Designing a nanobody against a thioredoxin family protein

The surface this nanobody covers is mostly loops and nearby stretches of helix, where tryptophans and a proline lie among positively charged arginines. It belongs to a thioredoxin family protein from a Rhodocyclaceae bacterium. Nothing here is measured: structures and binding effects alike are computational predictions.

Target sequence: MTTDYTPDAIDQALIDAAAGPLLLDFGTNWCGWCRSARPLVDEIVAAHPLLRHVRIEDGPGRRLGRRYRVRHWPTLVLLSGGEERARVVRPGARDDLAPLLAHLDSQPE

Starting nanobody: QVQLVESGGGVVQPGRSLRLSCAASGSIFSLTVMGWYRQAPGKQRELVASIISRDGETNYADSVKGRFTISRDNSKNTMYLQMNSLKPEDTAVYYCYAAQESDDDEDEGGYEYYWGQGTQVTVSS

Numbering is sequential along each chain and follows no antibody scheme. Each mutant is made from, and compared with, the best design so far, called the baseline.

1. What does E108I do in the binder's CDR3? The modelled interface improves greatly, and this mutant becomes the baseline. Glu108 lies against the target's Gly59, Pro60, Arg66 and Trp73, forming a salt bridge with Arg66. Isoleucine gives up the bridge but keeps the same neighbours. A hydrophobic side chain probably suits the proline and tryptophan rings better than a carboxylate, which is costly to shield from water.

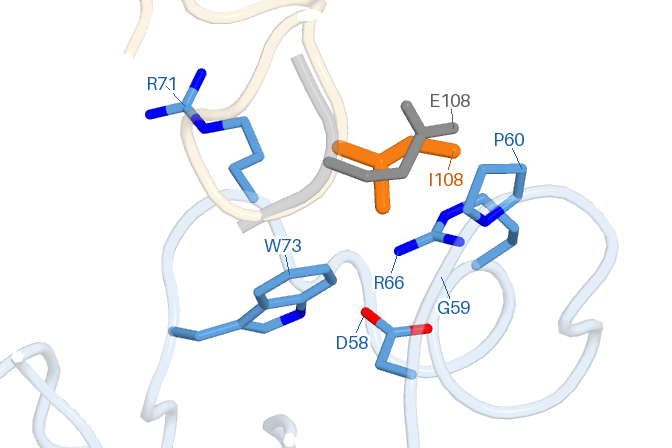
E108I beside the target's Pro60, Arg66 and Trp73, with the old side chain gray, the new one orange and target residues blue. In every panel, a dashed line is a polar contact in that particular model; the discussion ignores those that don't recur across predictions.

2. How does Y111A/Y113E fare, further along CDR3? It ranks far worse. Both binder tyrosines rest on the target's Trp30 and Trp73, with Tyr111 also reaching Cys31 and Tyr113 reaching Pro60. The mutant has no reliably predicted placement. Removing both rings plausibly strips away much of the nonpolar packing, though their separate shares are unknown.

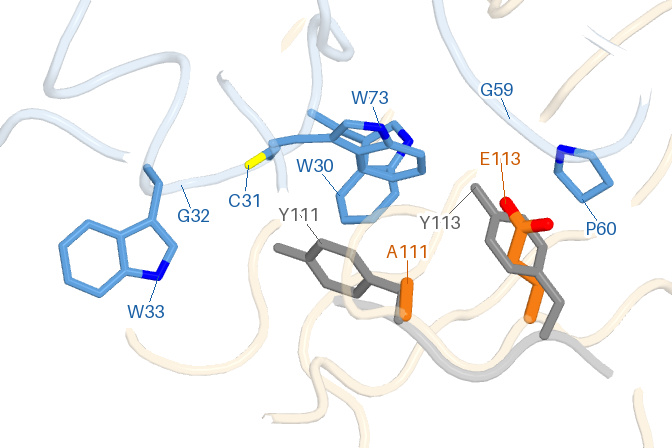
Y111A/Y113E with the target's Trp30, Cys31, Pro60 and Trp73.

3. What about Y111V alone? The modelled interface deteriorates sharply, and the binder's position becomes uncertain. Valine is hydrophobic but short, and probably cannot span the target's Trp30, Cys31 and Trp73 as the tyrosine ring does.

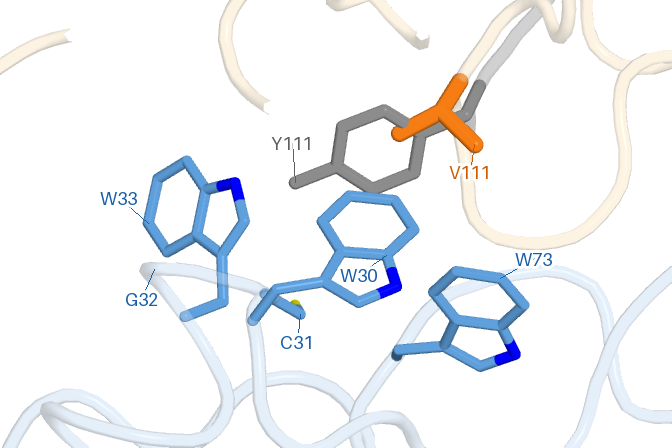
Y111V with the target's Trp30, Cys31 and Trp73.

4. What follows from V33D in CDR1? This mutant ranks far worse. The binder's Val33 sits against the target's Trp30, whereas the aspartate version yields no dependable arrangement of the two proteins. A charge is likely a poor substitute for methyl groups next to that indole ring.

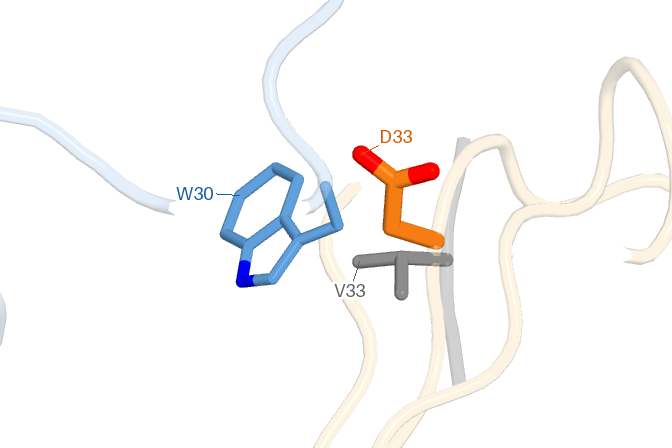
V33D, overlaid on the earlier design's pose, beside the target's Trp30.

5. How does CDR3 respond to G109Y? The modelled interface deteriorates greatly. The backbone of the binder's Gly109 hydrogen-bonds to the backbones of the target's Arg71 and Trp73, and also to Arg90. With tyrosine, no convincing complex emerges. Such a close approach between main chains may leave no room for a side chain.

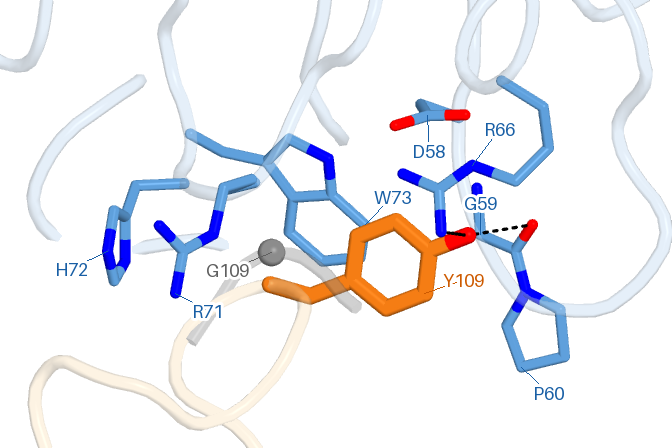
G109Y with the target's Arg66, Arg71, His72 and Trp73.

6. And G110R, one position along? It ranks far worse. The binder's Gly110 makes a backbone-to-backbone hydrogen bond with the target's Arg71. Arginine instead leans on the target's His72, and neighbouring Gly109 loses its bond to Trp73, suggesting that the loop is displaced. In the framework, Tyr37 gains a hydrogen bond to the target's Glu57 while Leu47 loses contact with it.

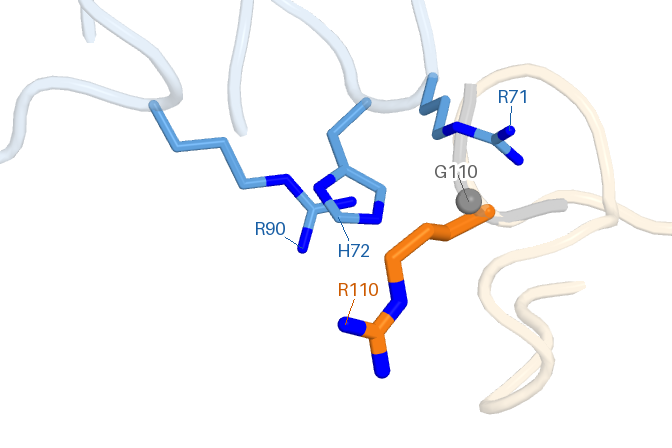
G110R with the target's Arg71, His72 and Arg90.

7. What does I52F/D55G do in CDR2? The modelled interface deteriorates. Phenylalanine touches the target's Trp30 and Arg35 just as Ile52 does, but glycine forfeits the salt bridge from Asp55 to Arg35. The binder's Asp62 also comes near the like-charged Asp4 of the target. Either electrostatic change could hurt, and so could the bulkier ring.

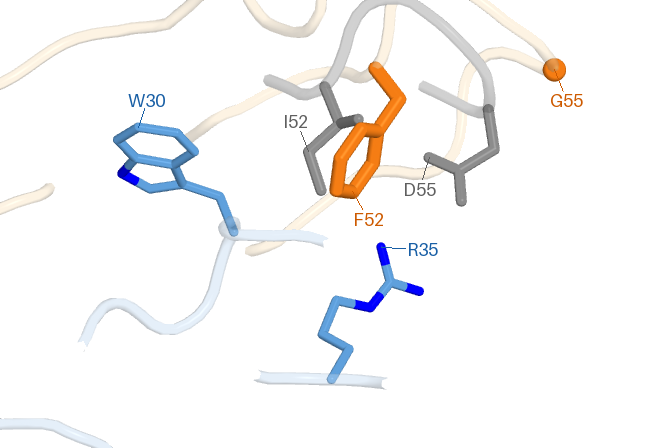
I52F/D55G with the target's Trp30 and Arg35.

8. Where does the CDR3 pair G109S/Y113F rank? Far worse than the baseline, and its placement is too uncertain to read contacts from. Phenylalanine keeps a ring to offer the target's Trp30, Pro60 and Trp73. Serine is the likelier culprit, since even a small side chain could disturb Gly109's backbone bonds, but it is not tested alone.

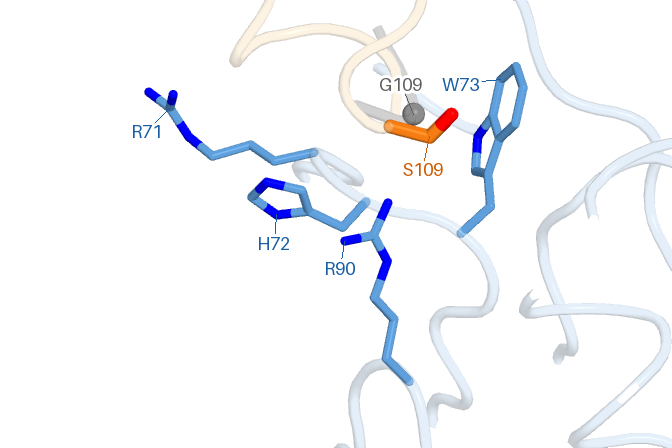
G109S with the target's Arg71, Trp73 and Arg90.

9. What comes of S50P/G109P, in CDR2 and CDR3? The modelled interface deteriorates severely, leaving no trustworthy pose. The binder's Ser50 only grazes the target's Trp30, while Gly109 is held through its backbone. Proline lacks an amide hydrogen and restricts the chain, so it could disrupt either site.

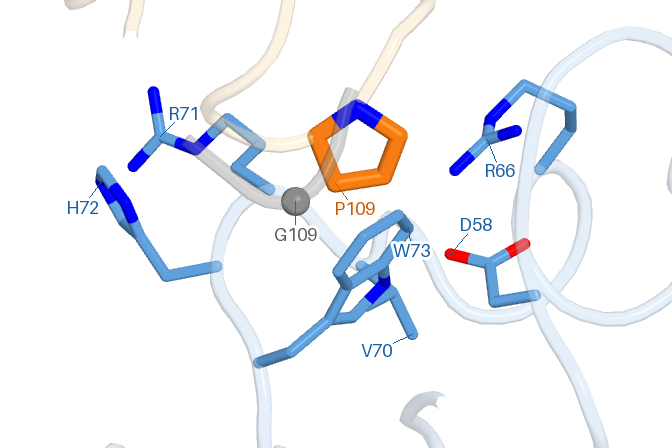
G109P with the target's Arg66, Arg71 and Trp73.

10. How does E57K/Y113F, also spanning CDR2 and CDR3, compare? It ranks about the same, and the baseline stays. Lysine turns the binder's Glu57 salt bridge with the target's Arg35 into a meeting of like charges. Phe113 retains the tyrosine's contacts with the target's Trp30, Pro60 and Trp73, and the binder's Ala99 now reaches Trp30. The bridge and the hydroxyl both look dispensable, unless a gain masks a loss.

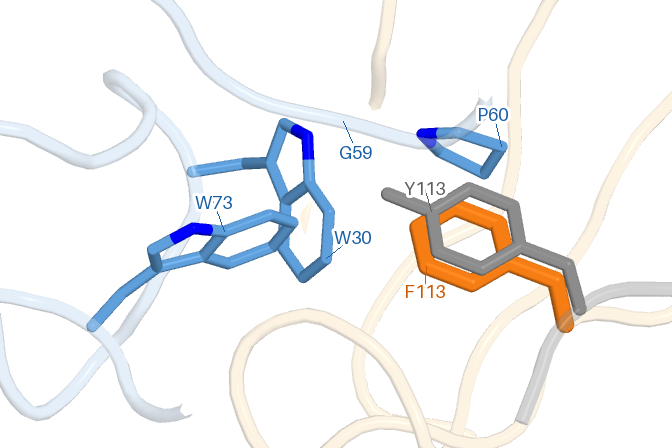
Y113F with the target's Trp30, Pro60 and Trp73.

11. What is the effect of G109D/Y113W in CDR3? The mutant ranks far worse and cannot be placed with confidence. Aspartate might seem a match for the target's Arg71 and Arg90, but the binder's Gly109 engages them through its backbone, which a side chain may obstruct. The larger ring at 113 could also crowd the target's Pro60 and Trp73.

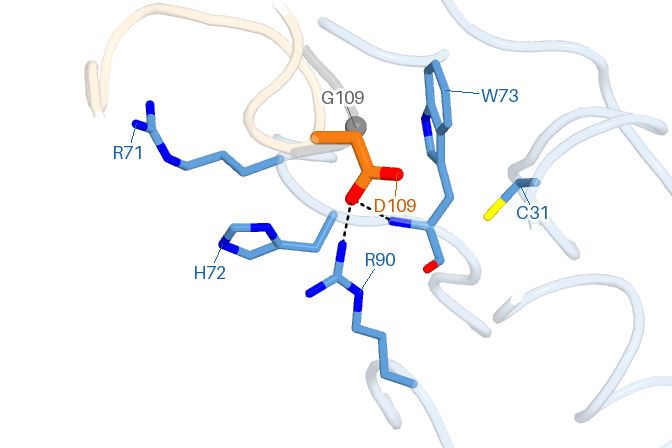
G109D with the target's Arg71, Trp73 and Arg90.

12. What happens with I108Q/Y111Q in the same loop? The modelled interface deteriorates greatly, and no clear binding arrangement is predicted. The binder's Ile108 and Tyr111 both touch the target's Trp73, and between them cover Pro60 and Trp30. Flexible, polar glutamines probably serve these nonpolar surfaces poorly.

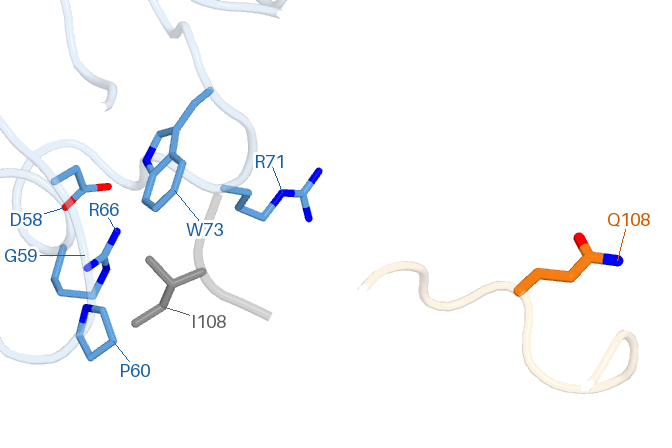
I108Q, overlaid on the earlier design's pose, with the target's Pro60, Arg66 and Trp73.

13. How does D55N/Y111H, in CDR2 and CDR3, perform? It ranks worse. Neutral Asn55 drops the salt bridge to the target's Arg35, and His111 keeps Trp30 but no longer reaches Cys31 or Trp73. The binder's Gly109 also loses its bond to Trp73, and Ile52 its contact with Trp30. A smaller ring seems only a partial substitute for tyrosine, though the lost charge may share the blame.

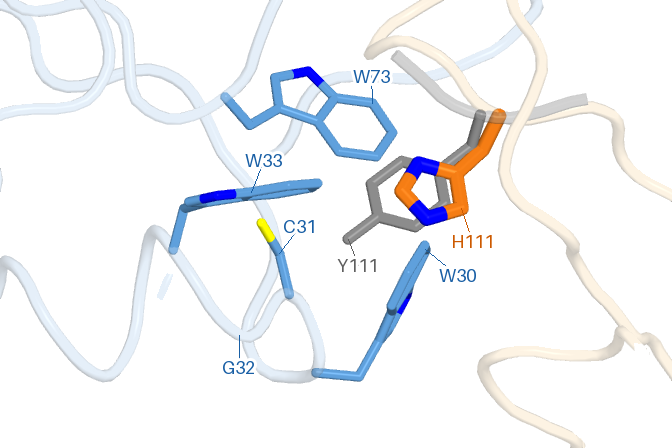
Y111H with the target's Trp30, Cys31 and Trp73.

14. And S53I/D105E, in those same loops? The modelled interface improves, and both mutations enter the baseline. Binder position 53 has no lasting target contact before or after. Asp105 brushes the target's Arg71 and His72, and Glu105 brushes only Arg71. The binder's Ser50 settles against the target's Trp30, hinting at a small adjustment in fit, but the contacts do not establish why the pair helps.

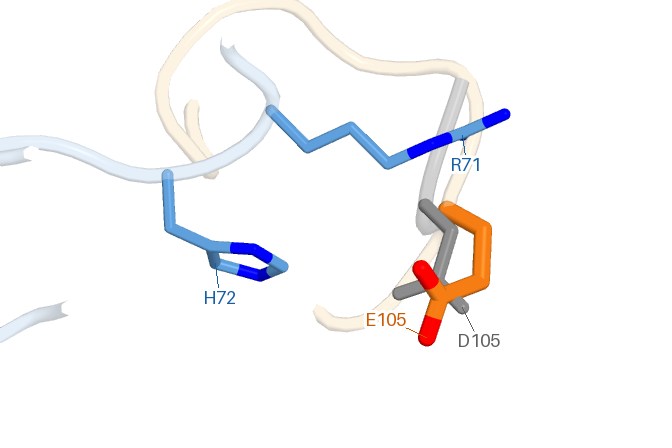
D105E with the target's Arg71 and His72.

15. What does T32S/E112K do, in CDR1 and CDR3? It ranks better and becomes the baseline. Neither binder position touches the target consistently, with the old side chains or the new, so contacts offer no explanation. An effect on loop shape or on the binder's own charge balance is possible.

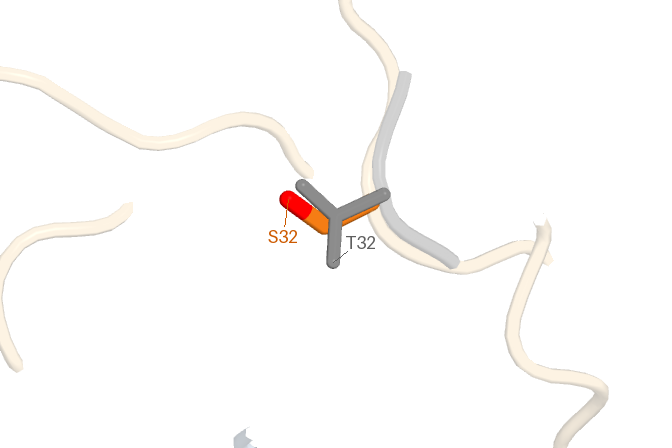
T32S, with no target residue near enough to be drawn.

16. Where does the CDR3 mutant D107N/Y111E land? It ranks far worse, with no credible pose. The binder's Asp107 only skims the target's Arg71, whereas Tyr111 packs against Trp30, Cys31 and Trp73. Exchanging that ring for a charge is the likelier cause, given the result for Y111V.

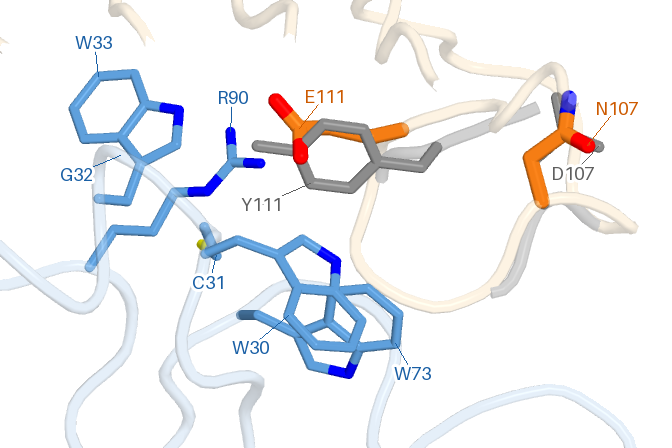
D107N/Y111E with the target's Trp30, Cys31, Trp73 and Arg90.

17. What about G110S in CDR3? The modelled interface deteriorates sharply. Serine makes hydrogen bonds to the target's His72 and Arg90, but glycine's backbone bond to Arg71 disappears. The binder's Ser50 also parts from the target's Trp30, and its Glu101 from Trp33. As with arginine, new contacts apparently cannot repay the loss of the backbone fit that glycine allows.

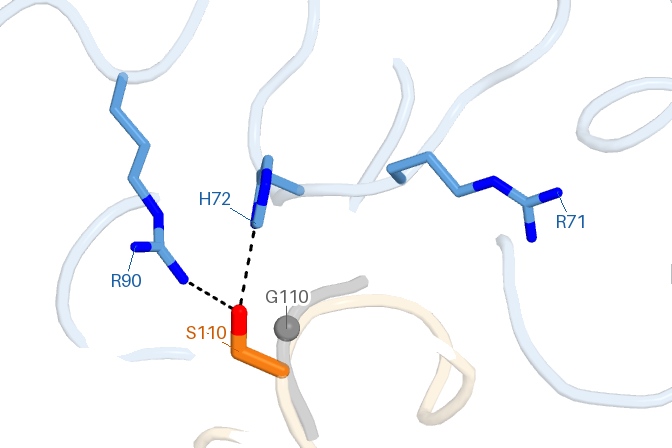
G110S with the target's Arg71, His72 and Arg90.

18. How does V33I/D107A, in CDR1 and CDR3, fare? It ranks worse. Ile33 still meets the target's Trp30, while Ala107 gives up a faint contact with Arg71. The binder's Gln44, Leu47 and Ser50 lose their contacts with the target's Arg62, Glu57 and Trp30, respectively. The extra bulk at 33 may nudge the binder aside, but neither mutation is isolated.

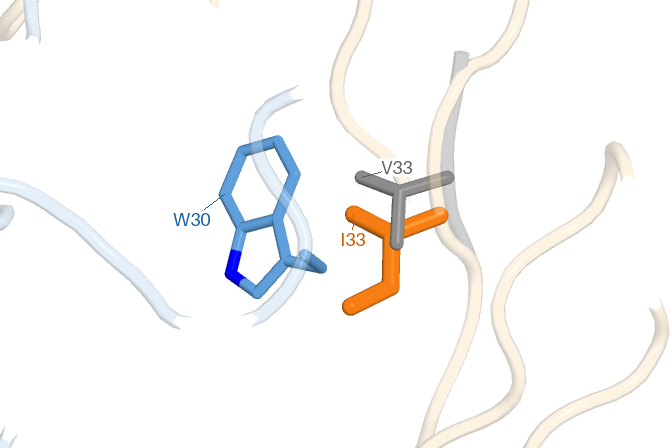
V33I beside the target's Trp30.

19. What does E105V do in CDR3? The modelled interface is about as good as before, and the baseline is kept. The binder's Glu105, which in this baseline forms a salt bridge with the target's Arg71, gives way to a valine that packs against the same arginine. The binder's Glu101 also stops packing against the target's Trp33. Nonpolar contact with Arg71 seems to serve about as well as charge pairing.

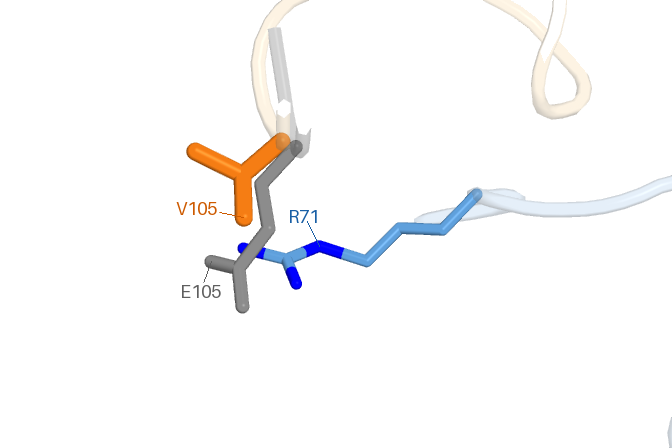
E105V beside the target's Arg71.

The best design is mutant 15, carrying T32S/S53I/D105E/I-for-Glu at 108 and E112K. It ranks far better than the starting nanobody, and its interface is predicted with confidence.

Final nanobody: QVQLVESGGGVVQPGRSLRLSCAASGSIFSLSVMGWYRQAPGKQRELVASIIIRDGETNYADSVKGRFTISRDNSKNTMYLQMNSLKPEDTAVYYCYAAQESDDEEDIGGYKYYWGQGTQVTVSS

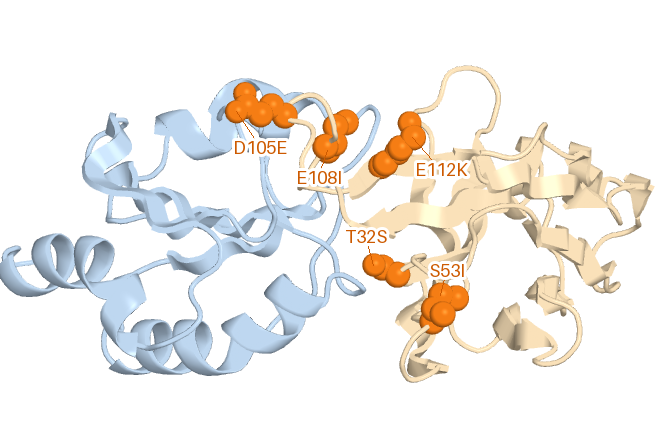
The whole final complex, with the target pale blue, the binder pale orange and side chains that differ from the start as orange spheres.

The predictions favor a binder whose CDR3 covers the target's Trp30, Pro60 and Trp73 with nonpolar side chains. That means isoleucine at binder position 108, tyrosine at 111, and tyrosine or perhaps phenylalanine at 113, supported by a small hydrophobic valine at 33 against Trp30. They also favor glycines at 109 and 110, whose backbones together pair with the target's Arg71 and Trp73.

Salt bridges appear more negotiable. The binder's Asp55 may be worth keeping opposite the target's Arg35, although it is only ever changed alongside another residue. Acids at binder positions 57 and 105 seem optional, and position 108 does better with isoleucine than with its bridge to the target's Arg66. The predictions argue against any side chain at 109 or 110, a smaller or nonaromatic residue at 111, and a negative charge at 33.